Student: This site on a winged helix-turn-helix domain-containing protein from Muribaculaceae mixes acidic and basic side chains with small hydrophobic patches. How does a nanobody cover the patches while satisfying the charges?

The target sequence is MATTKVSRNDGEKNGEKNGEKNGEKNGENKVLDIIRKTPDITQPQIAVRTGFSTRKVNRIIASLRENKRIIRVGKTKGGHWEIND

The starting nanobody is QVQLVESGGGLVQAGDSLRLACAASGITFSTVNTGWFRQAPGKEREYIARITRKRGSTYYADSVKGRYTISRDNAKNTAYLQMNSLKPEDTANYYCAAVVFNYYGPPPKGTEYWGQGTQVTVSS

Here is the predicted structure of the unmutated complex.
Amino acid sequence: MATTKVSRNDGEKNGEKNGEKNGEKNGENKVLDIIRKTPDITQPQIAVRTGFSTRKVNRIIASLRENKRIIRVGKTKGGHWEIND
Amino acid sequence: QVQLVESGGGLVQAGDSLRLACAASGITFSTVNTGWFRQAPGKEREYIARITRKRGSTYYADSVKGRYTISRDNAKNTAYLQMNSLKPEDTANYYCAAVVFNYYGPPPKGTEYWGQGTQVTVSS
Repeated sequence: MATTKVSRNDGEKNGEKNGEKNGEKNGENKVLDIIRKTPDITQPQIAVRTGFSTRKVNRIIASLRENKRIIRVGKTKGGHWEIND
Repeated sequence: QVQLVESGGGLVQAGDSLRLACAASGITFSTVNTGWFRQAPGKEREYIARITRKRGSTYYADSVKGRYTISRDNAKNTAYLQMNSLKPEDTANYYCAAVVFNYYGPPPKGTEYWGQGTQVTVSS
């Protein structure tokens, strides 16, 4: 790669060449990264930040909770996510 | 019988630093996430800092980012909050909390534990 160029904008796709399994892991990682940085975020806010549907966000959250990657702690109004990192 | 005990609070002047400690008994801090919260009179409790059990990933609320640092000493079973450049707005009762991920079966009662708090007062 000789030089030149610079990176293209990230919005240009490389295509989703891989199947749903890679898409699921990428979606989970996006949600985990958001939770790491914003523990009080709500599921609707995750949908806005990711562009995922509410249904997809709910499915990802359910999977992360089932696998004990996250837990919702809600003793006061709002609550927050704790992440098993 | 899990117990978290905060210490290190006090009265200081704006610009000063304080280091809070949270000593645990009945749990091992390397197995829990540790967070710091604060509550000023008449206000709701604010989540201000967290360190995760395995990777030590941290979170800081925007109100304290750049001024506070959370850390953990697993050998002493103690978590710390270093607070620098304190402002009168930081005046609050400061609480540590622990969240347990190491359980078997359905999520048990008592997945979170709280200390009694330590008062920090910052005069102008």

Tutor: We can compare each variant with the working design, the best so far. All structures and binding outcomes here come from computation, not experiment. Numbering runs sequentially along each chain, with no antibody scheme.

Student: The binder's R50, in CDR2, hydrogen-bonds to the backbone of target R36, and V99, in CDR3, rests against target V73 and E82. Is R50Y with V99M neutral for binding?

Tutor: No, it is predicted to be detrimental. The variant has no reliable pose, and either substitution could be responsible.

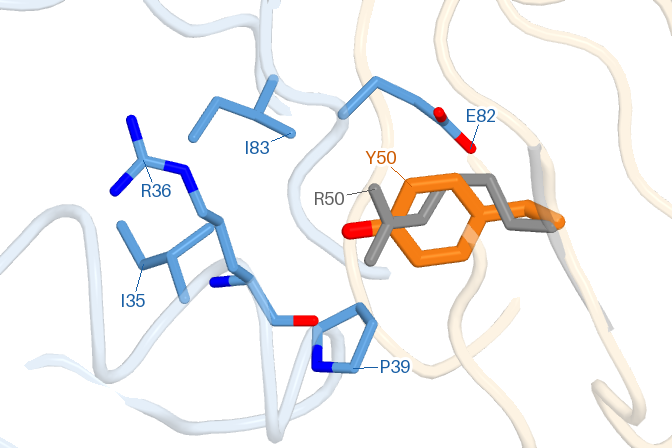
R50Y is overlaid on the earlier pose near target R36, P39 and E82, with the old side chain gray, the new one orange and target residues blue. The close-ups each come from a single predicted structure, whose polar contacts are dashed; only those that persist from model to model count as bonds in the text.

Student: N33, in CDR1, hydrogen-bonds to target E82 and the backbone of I83. What is expected of N33V?

Tutor: Binding is likely impaired. The placement is uncertain, but valine's side chain cannot hydrogen-bond, so it may leave those polar partners unsatisfied.

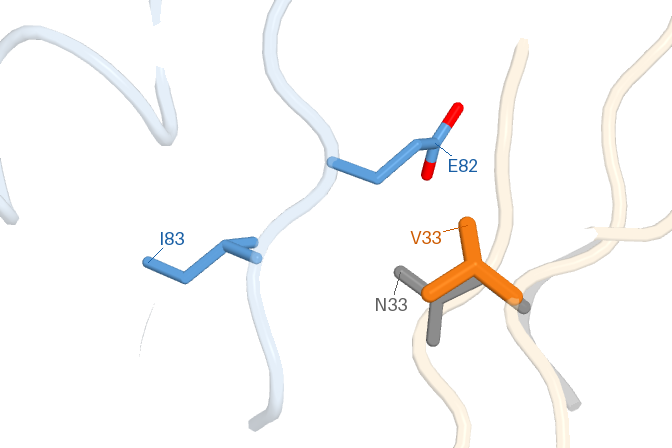
N33V is overlaid on the earlier pose beside target E82 and I83.

Student: Y59, in CDR2, lies against target K37 and P39. Does Y59F reduce affinity?

Tutor: Yes, predicted affinity falls, and no dependable pose emerges. Only the hydroxyl is removed, which suggests it matters, although the starting contacts don't show why.

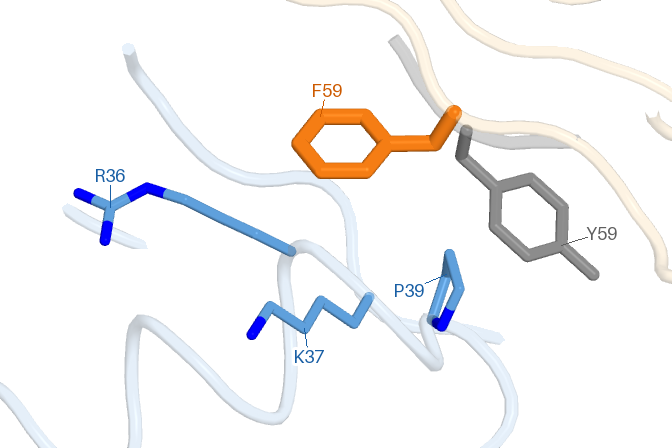
Y59F is overlaid on the earlier pose near target R36, K37 and P39.

Student: What happens with R50N alone, at the binder's link to the target R36 backbone?

Tutor: Modelled binding goes down, with no trustworthy pose. Asparagine can still donate hydrogen bonds, so arginine's reach or charge probably matters.

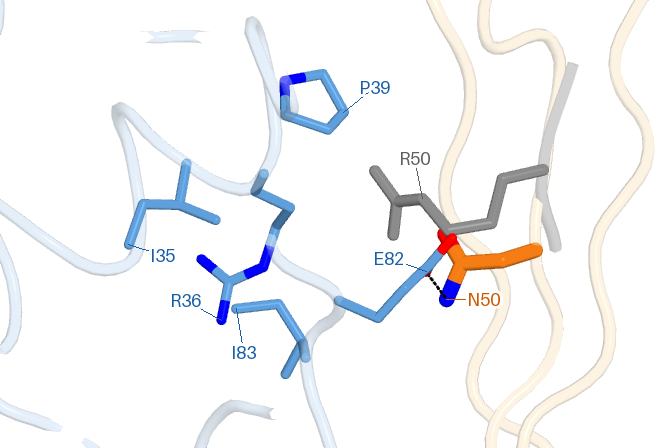
R50N is shown near target R36, P39 and E82.

Student: V99 touches target V73 and E82, while G105, also in CDR3, has no lasting contact. Is V99R with G105D neutral?

Tutor: No, the prediction is unfavorable and the pose unresolved. Arginine may suit the hydrophobic V73 poorly, or aspartate may restrict the loop.

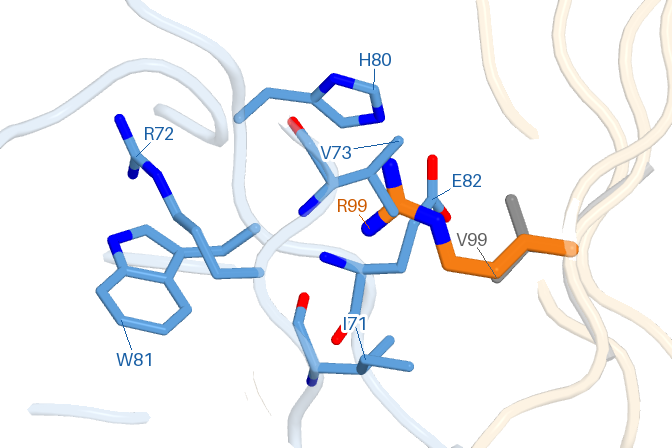
V99R is overlaid on the earlier pose near target V73, H80 and E82.

Student: How should Y59R with V99I compare? The old residues meet target K37 and P39, and V73 and E82, respectively.

Tutor: Binding is likely weaker, and the complex is uncertain. Arginine near the target's R36 and K37 could be repelled, but the isoleucine may also contribute.

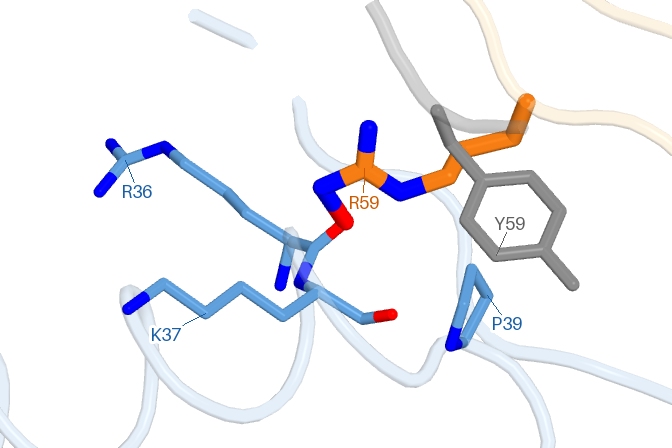
Y59R is shown near target R36, K37 and P39.

Student: R55, in CDR2, touches target D85 and bonds to it backbone to backbone, but sits near the like charge of R36. Does R55Y reduce affinity when paired with R50I, at the link to R36's backbone?

Tutor: Yes, computed affinity decreases, without a clear pose. Any relief from repulsion may be outweighed by losing R50, though the effects can't be separated.

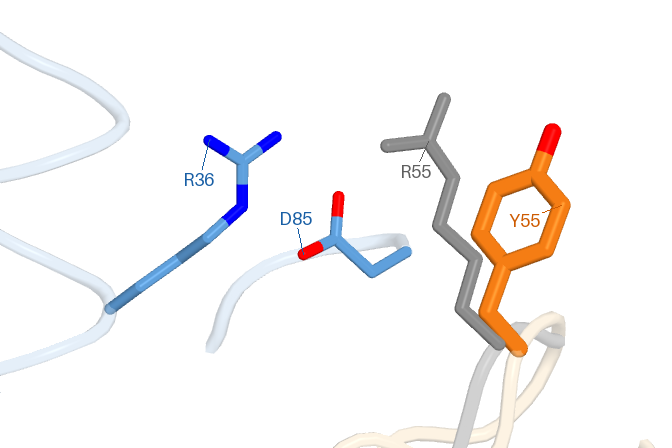
R55Y is overlaid on the earlier pose beside target R36 and D85.

Student: F101, in CDR3, nestles against target I70, I71, E82, I83 and N84. What happens with F101T?

Tutor: Predicted binding drops. There is no firm pose, but a small polar threonine probably cannot cover the surface that the ring does.

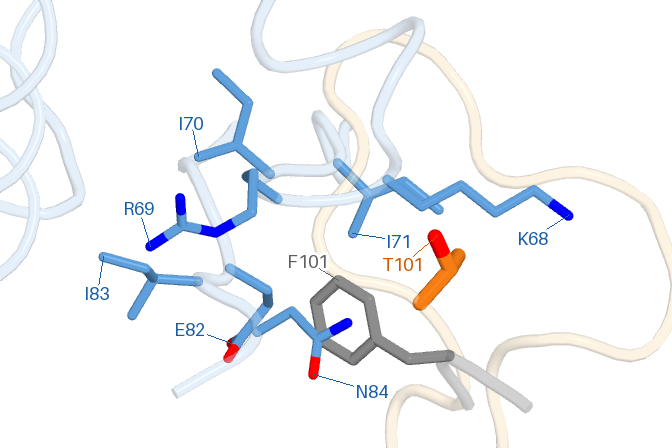
F101T is overlaid on the earlier pose near target I70, I71, E82, I83 and N84.

Student: G105 has no steady partner on the target. Is G105I neutral?

Tutor: No, it is expected to hurt binding, and the pose is unreliable. Contacts don't explain this. Since the aspartate variant also fares worse, the loop may need glycine's flexibility.

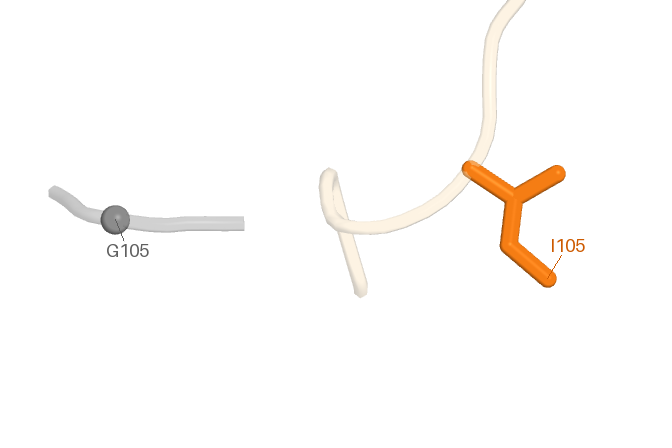
G105I is overlaid on the earlier pose, with no target residue close enough to draw.

Student: E112, in CDR3, leans on target V73. What is the outlook for E112F?

Tutor: Binding is likely comparable. Without a dependable pose, this only weakly suggests that the charge is dispensable. The starting sequence remains the working design.

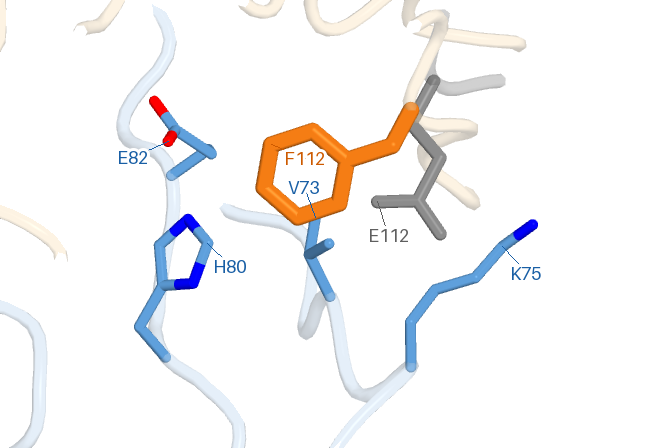
E112F is overlaid on the earlier pose near target V73, K75, H80 and E82.

Student: Take R50, bonded to the target R36 backbone, and V99, against target V73 and E82. Does R50D with V99I reduce affinity?

Tutor: Yes, it seems to in the model, with no settled pose. Aspartate puts negative charge near target E82, a plausible penalty, but V99I is again not isolated.

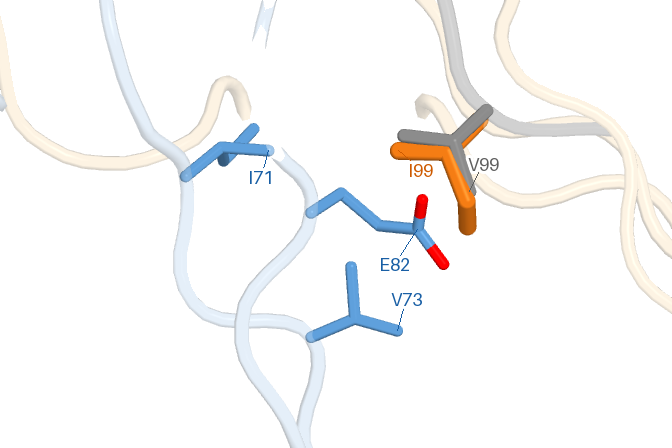
V99I is overlaid on the earlier pose near target I71, V73 and E82.

Student: K109, in CDR3, makes no consistent target contact. What happens with K109Y?

Tutor: Predicted binding rises sharply, and this becomes the working design. Y109 only grazes target I71, but other contacts shift. The binder's R50 gains a salt bridge with E82 and packing against P39, and T52 hydrogen-bonds to D85. Framework Y47 loses target H80 and E82, and Y59 loses K37. The benefit seems indirect, perhaps from a loop change that reseats the binder.

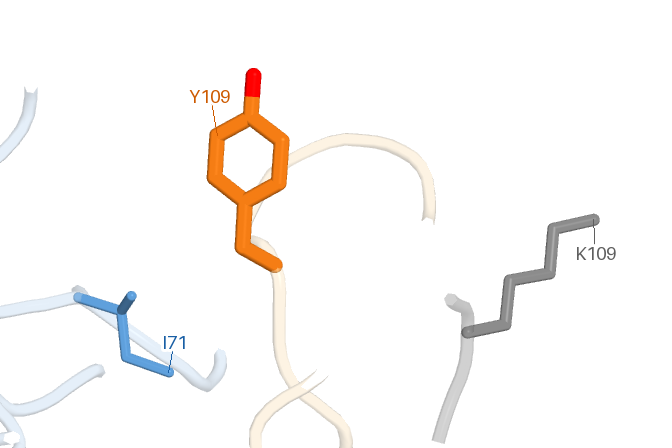
K109Y is shown near target I71, with the old binder laid onto the new pose.

Student: In CDR3, Y103 now touches target K68 and I71 and hydrogen-bonds to the K68 backbone, while P107 has no stable contact. Is Y103L with P107Y neutral?

Tutor: No, it is predicted to be beneficial, and both are carried forward. L103 rests on I71 and bonds to K68 through its own backbone, while Y107 finds no steady partner. The binder's Y59 gains contact with target I83, and G110 pairs backbones with target R72. Leucine plausibly suits the hydrophobic I71, but this variant cannot divide the credit.

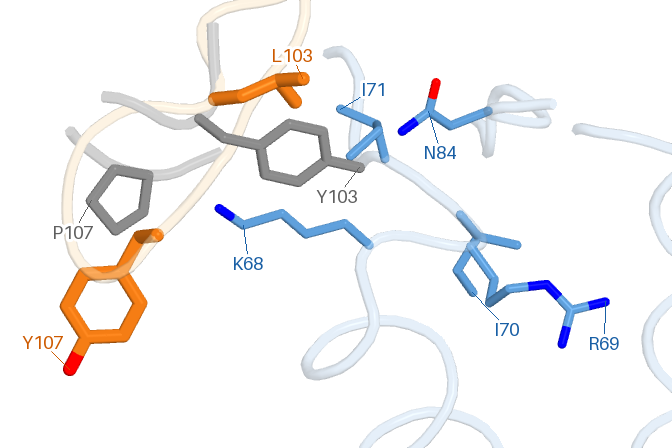
Y103L and P107Y are shown with target K68, I71 and N84.

Student: The neighboring P108 sits against target K68. What is expected of P108G?

Tutor: Binding is likely improved, so it joins the working design. G108 merely brushes target R65, K68 and I71. However, the backbone of the binder's G105 now bonds to K68, and Y107 settles against R65 and E66. Removing proline's constraint may let the loop reach this target helix.

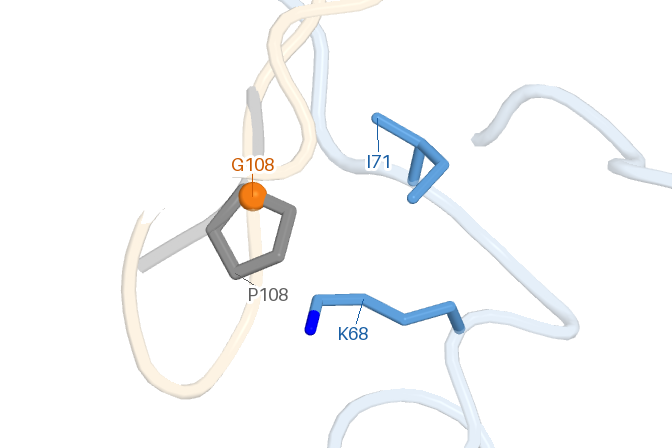
P108G is shown near target K68 and I71.

Student: S57, in CDR2, hydrogen-bonds to target D85, and L103 contacts target I71. Does S57L with L103V reduce affinity?

Tutor: Yes, modelled affinity decreases. L57 touches D85 without the hydrogen bond, and V103 leaves I71, only skimming K68. The binder's T52 also loses its D85 bond and I83 contact. Lost polarity at 57 or shorter reach at 103 could each explain it.

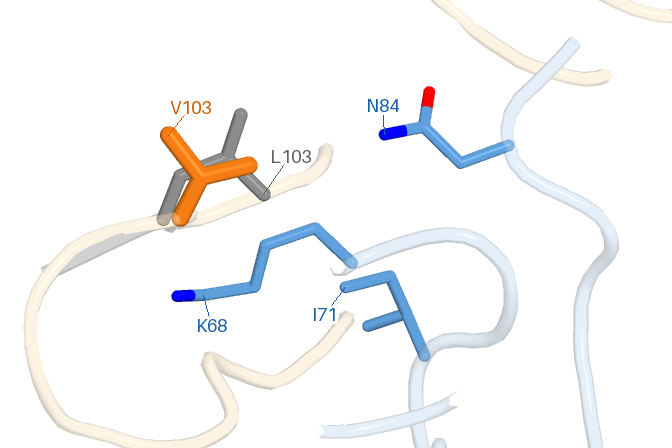
L103V is shown near target K68, I71 and N84.

Student: F101 now covers target I71, E82 and N84, and Y107 lies on target R65 and E66. What happens with F101V plus Y107D?

Tutor: Predicted binding falls steeply. V101 keeps only I71, and D107 only R65. Although L103 picks up target K68, R50 loses a hydrogen bond to the target W81 backbone and T52 leaves I83. Both smaller side chains cover less surface, and aspartate may be repelled by E66, so either could be to blame.

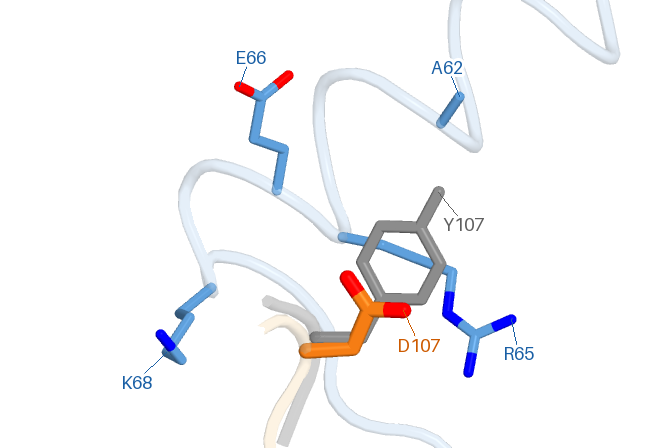
Y107D is shown near target A62, R65, E66 and K68.

Student: R50 now touches target P39, bonds to the W81 backbone and forms a salt bridge with E82. V99 still meets V73 and E82. Is R50Y with V99W neutral?

Tutor: No, it is predicted to be strongly detrimental, with no credible pose. Tyrosine cannot make the salt bridge, and tryptophan may crowd the interface, but their shares are unknown.

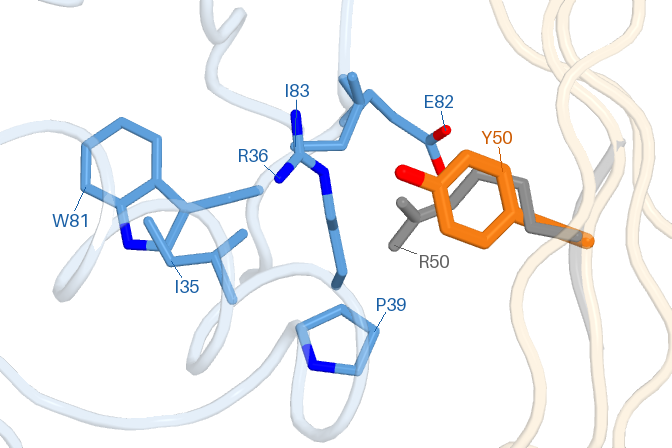
R50Y is overlaid on the earlier pose near target P39, W81 and E82.

Student: With S57 bonded to target D85, and F101 against target I71, E82 and N84, how should S57A with F101Y compare?

Tutor: Binding is likely much weaker. A57 scarcely reaches D85. Y101 keeps the ring's contacts and adds a hydrogen bond to the target I83 backbone, yet R50 loses P39 and W81, and T52 loses I83. Removing one hydroxyl or accommodating the other may unsettle CDR2. An added hydrogen bond does not guarantee a gain.

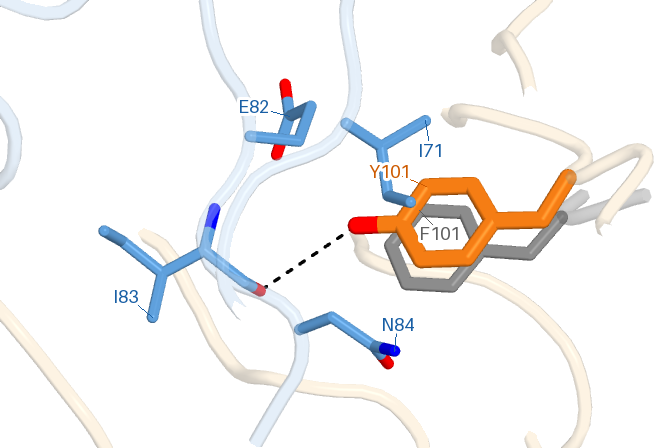
F101Y is shown near target I71, E82, I83 and N84.

Student: L103 rests on target I71. Does L103Y, restoring the original residue, reduce affinity?

Tutor: Yes, predicted affinity decreases. Y103 contacts K68 instead of I71, while R50 again loses P39 and W81, and T52 loses I83. This single substitution supports leucine in the present loop, probably because it fits I71 without displacing the rest.

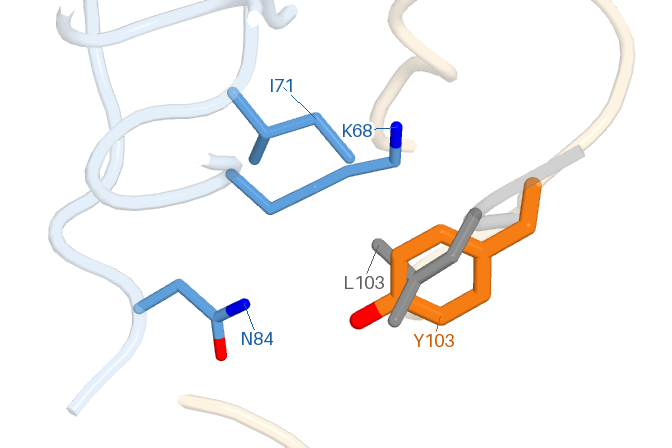
L103Y is shown near target K68, I71 and N84.

Student: Which design is best overall?

Tutor: The one carrying Y103L, P107Y, P108G and K109Y, all in CDR3. It is predicted to bind far better than the start, though its modelled interface is only moderately confident.

Its sequence is QVQLVESGGGLVQAGDSLRLACAASGITFSTVNTGWFRQAPGKEREYIARITRKRGSTYYADSVKGRYTISRDNAKNTAYLQMNSLKPEDTANYYCAAVVFNLYGPYGYGTEYWGQGTQVTVSS

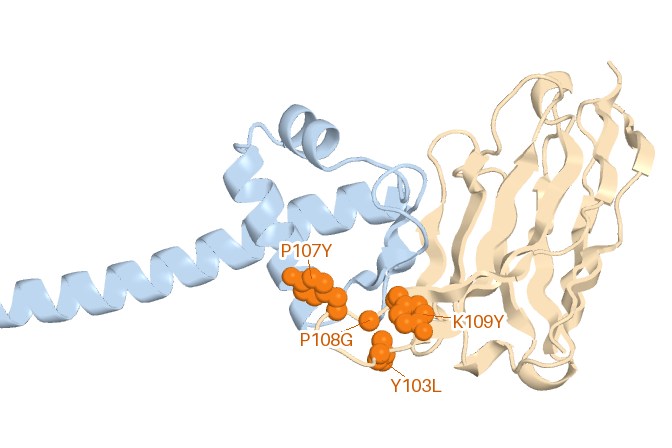
The whole final complex has the target in pale blue, the binder in pale orange and the side chains that differ from the start as orange spheres.

Student: So what does this target want from a binder?

Tutor: The predictions favor polar partners for its acidic residues. Target E82 takes a salt bridge from the binder's R50 and a hydrogen bond from N33. Target D85 takes hydrogen bonds from the hydroxyl-bearing T52, S57 and Y59, with Y59 also bonding to target R36.

For packing, they favor phenylalanine at binder position 101 and leucine at 103 against target I71, a compact valine at 99 against V73, and tyrosine at 107 against R65 and E66. The support for 57, 99 and 107 comes from paired substitutions, so it is less certain. Glycines at 105 and 108 and tyrosine at 109 seem to help by shaping CDR3.

They disfavor replacing R50, removing the polar groups at 33, 57 or 59, shrinking F101, enlarging V99 or G105, and returning tyrosine to 103.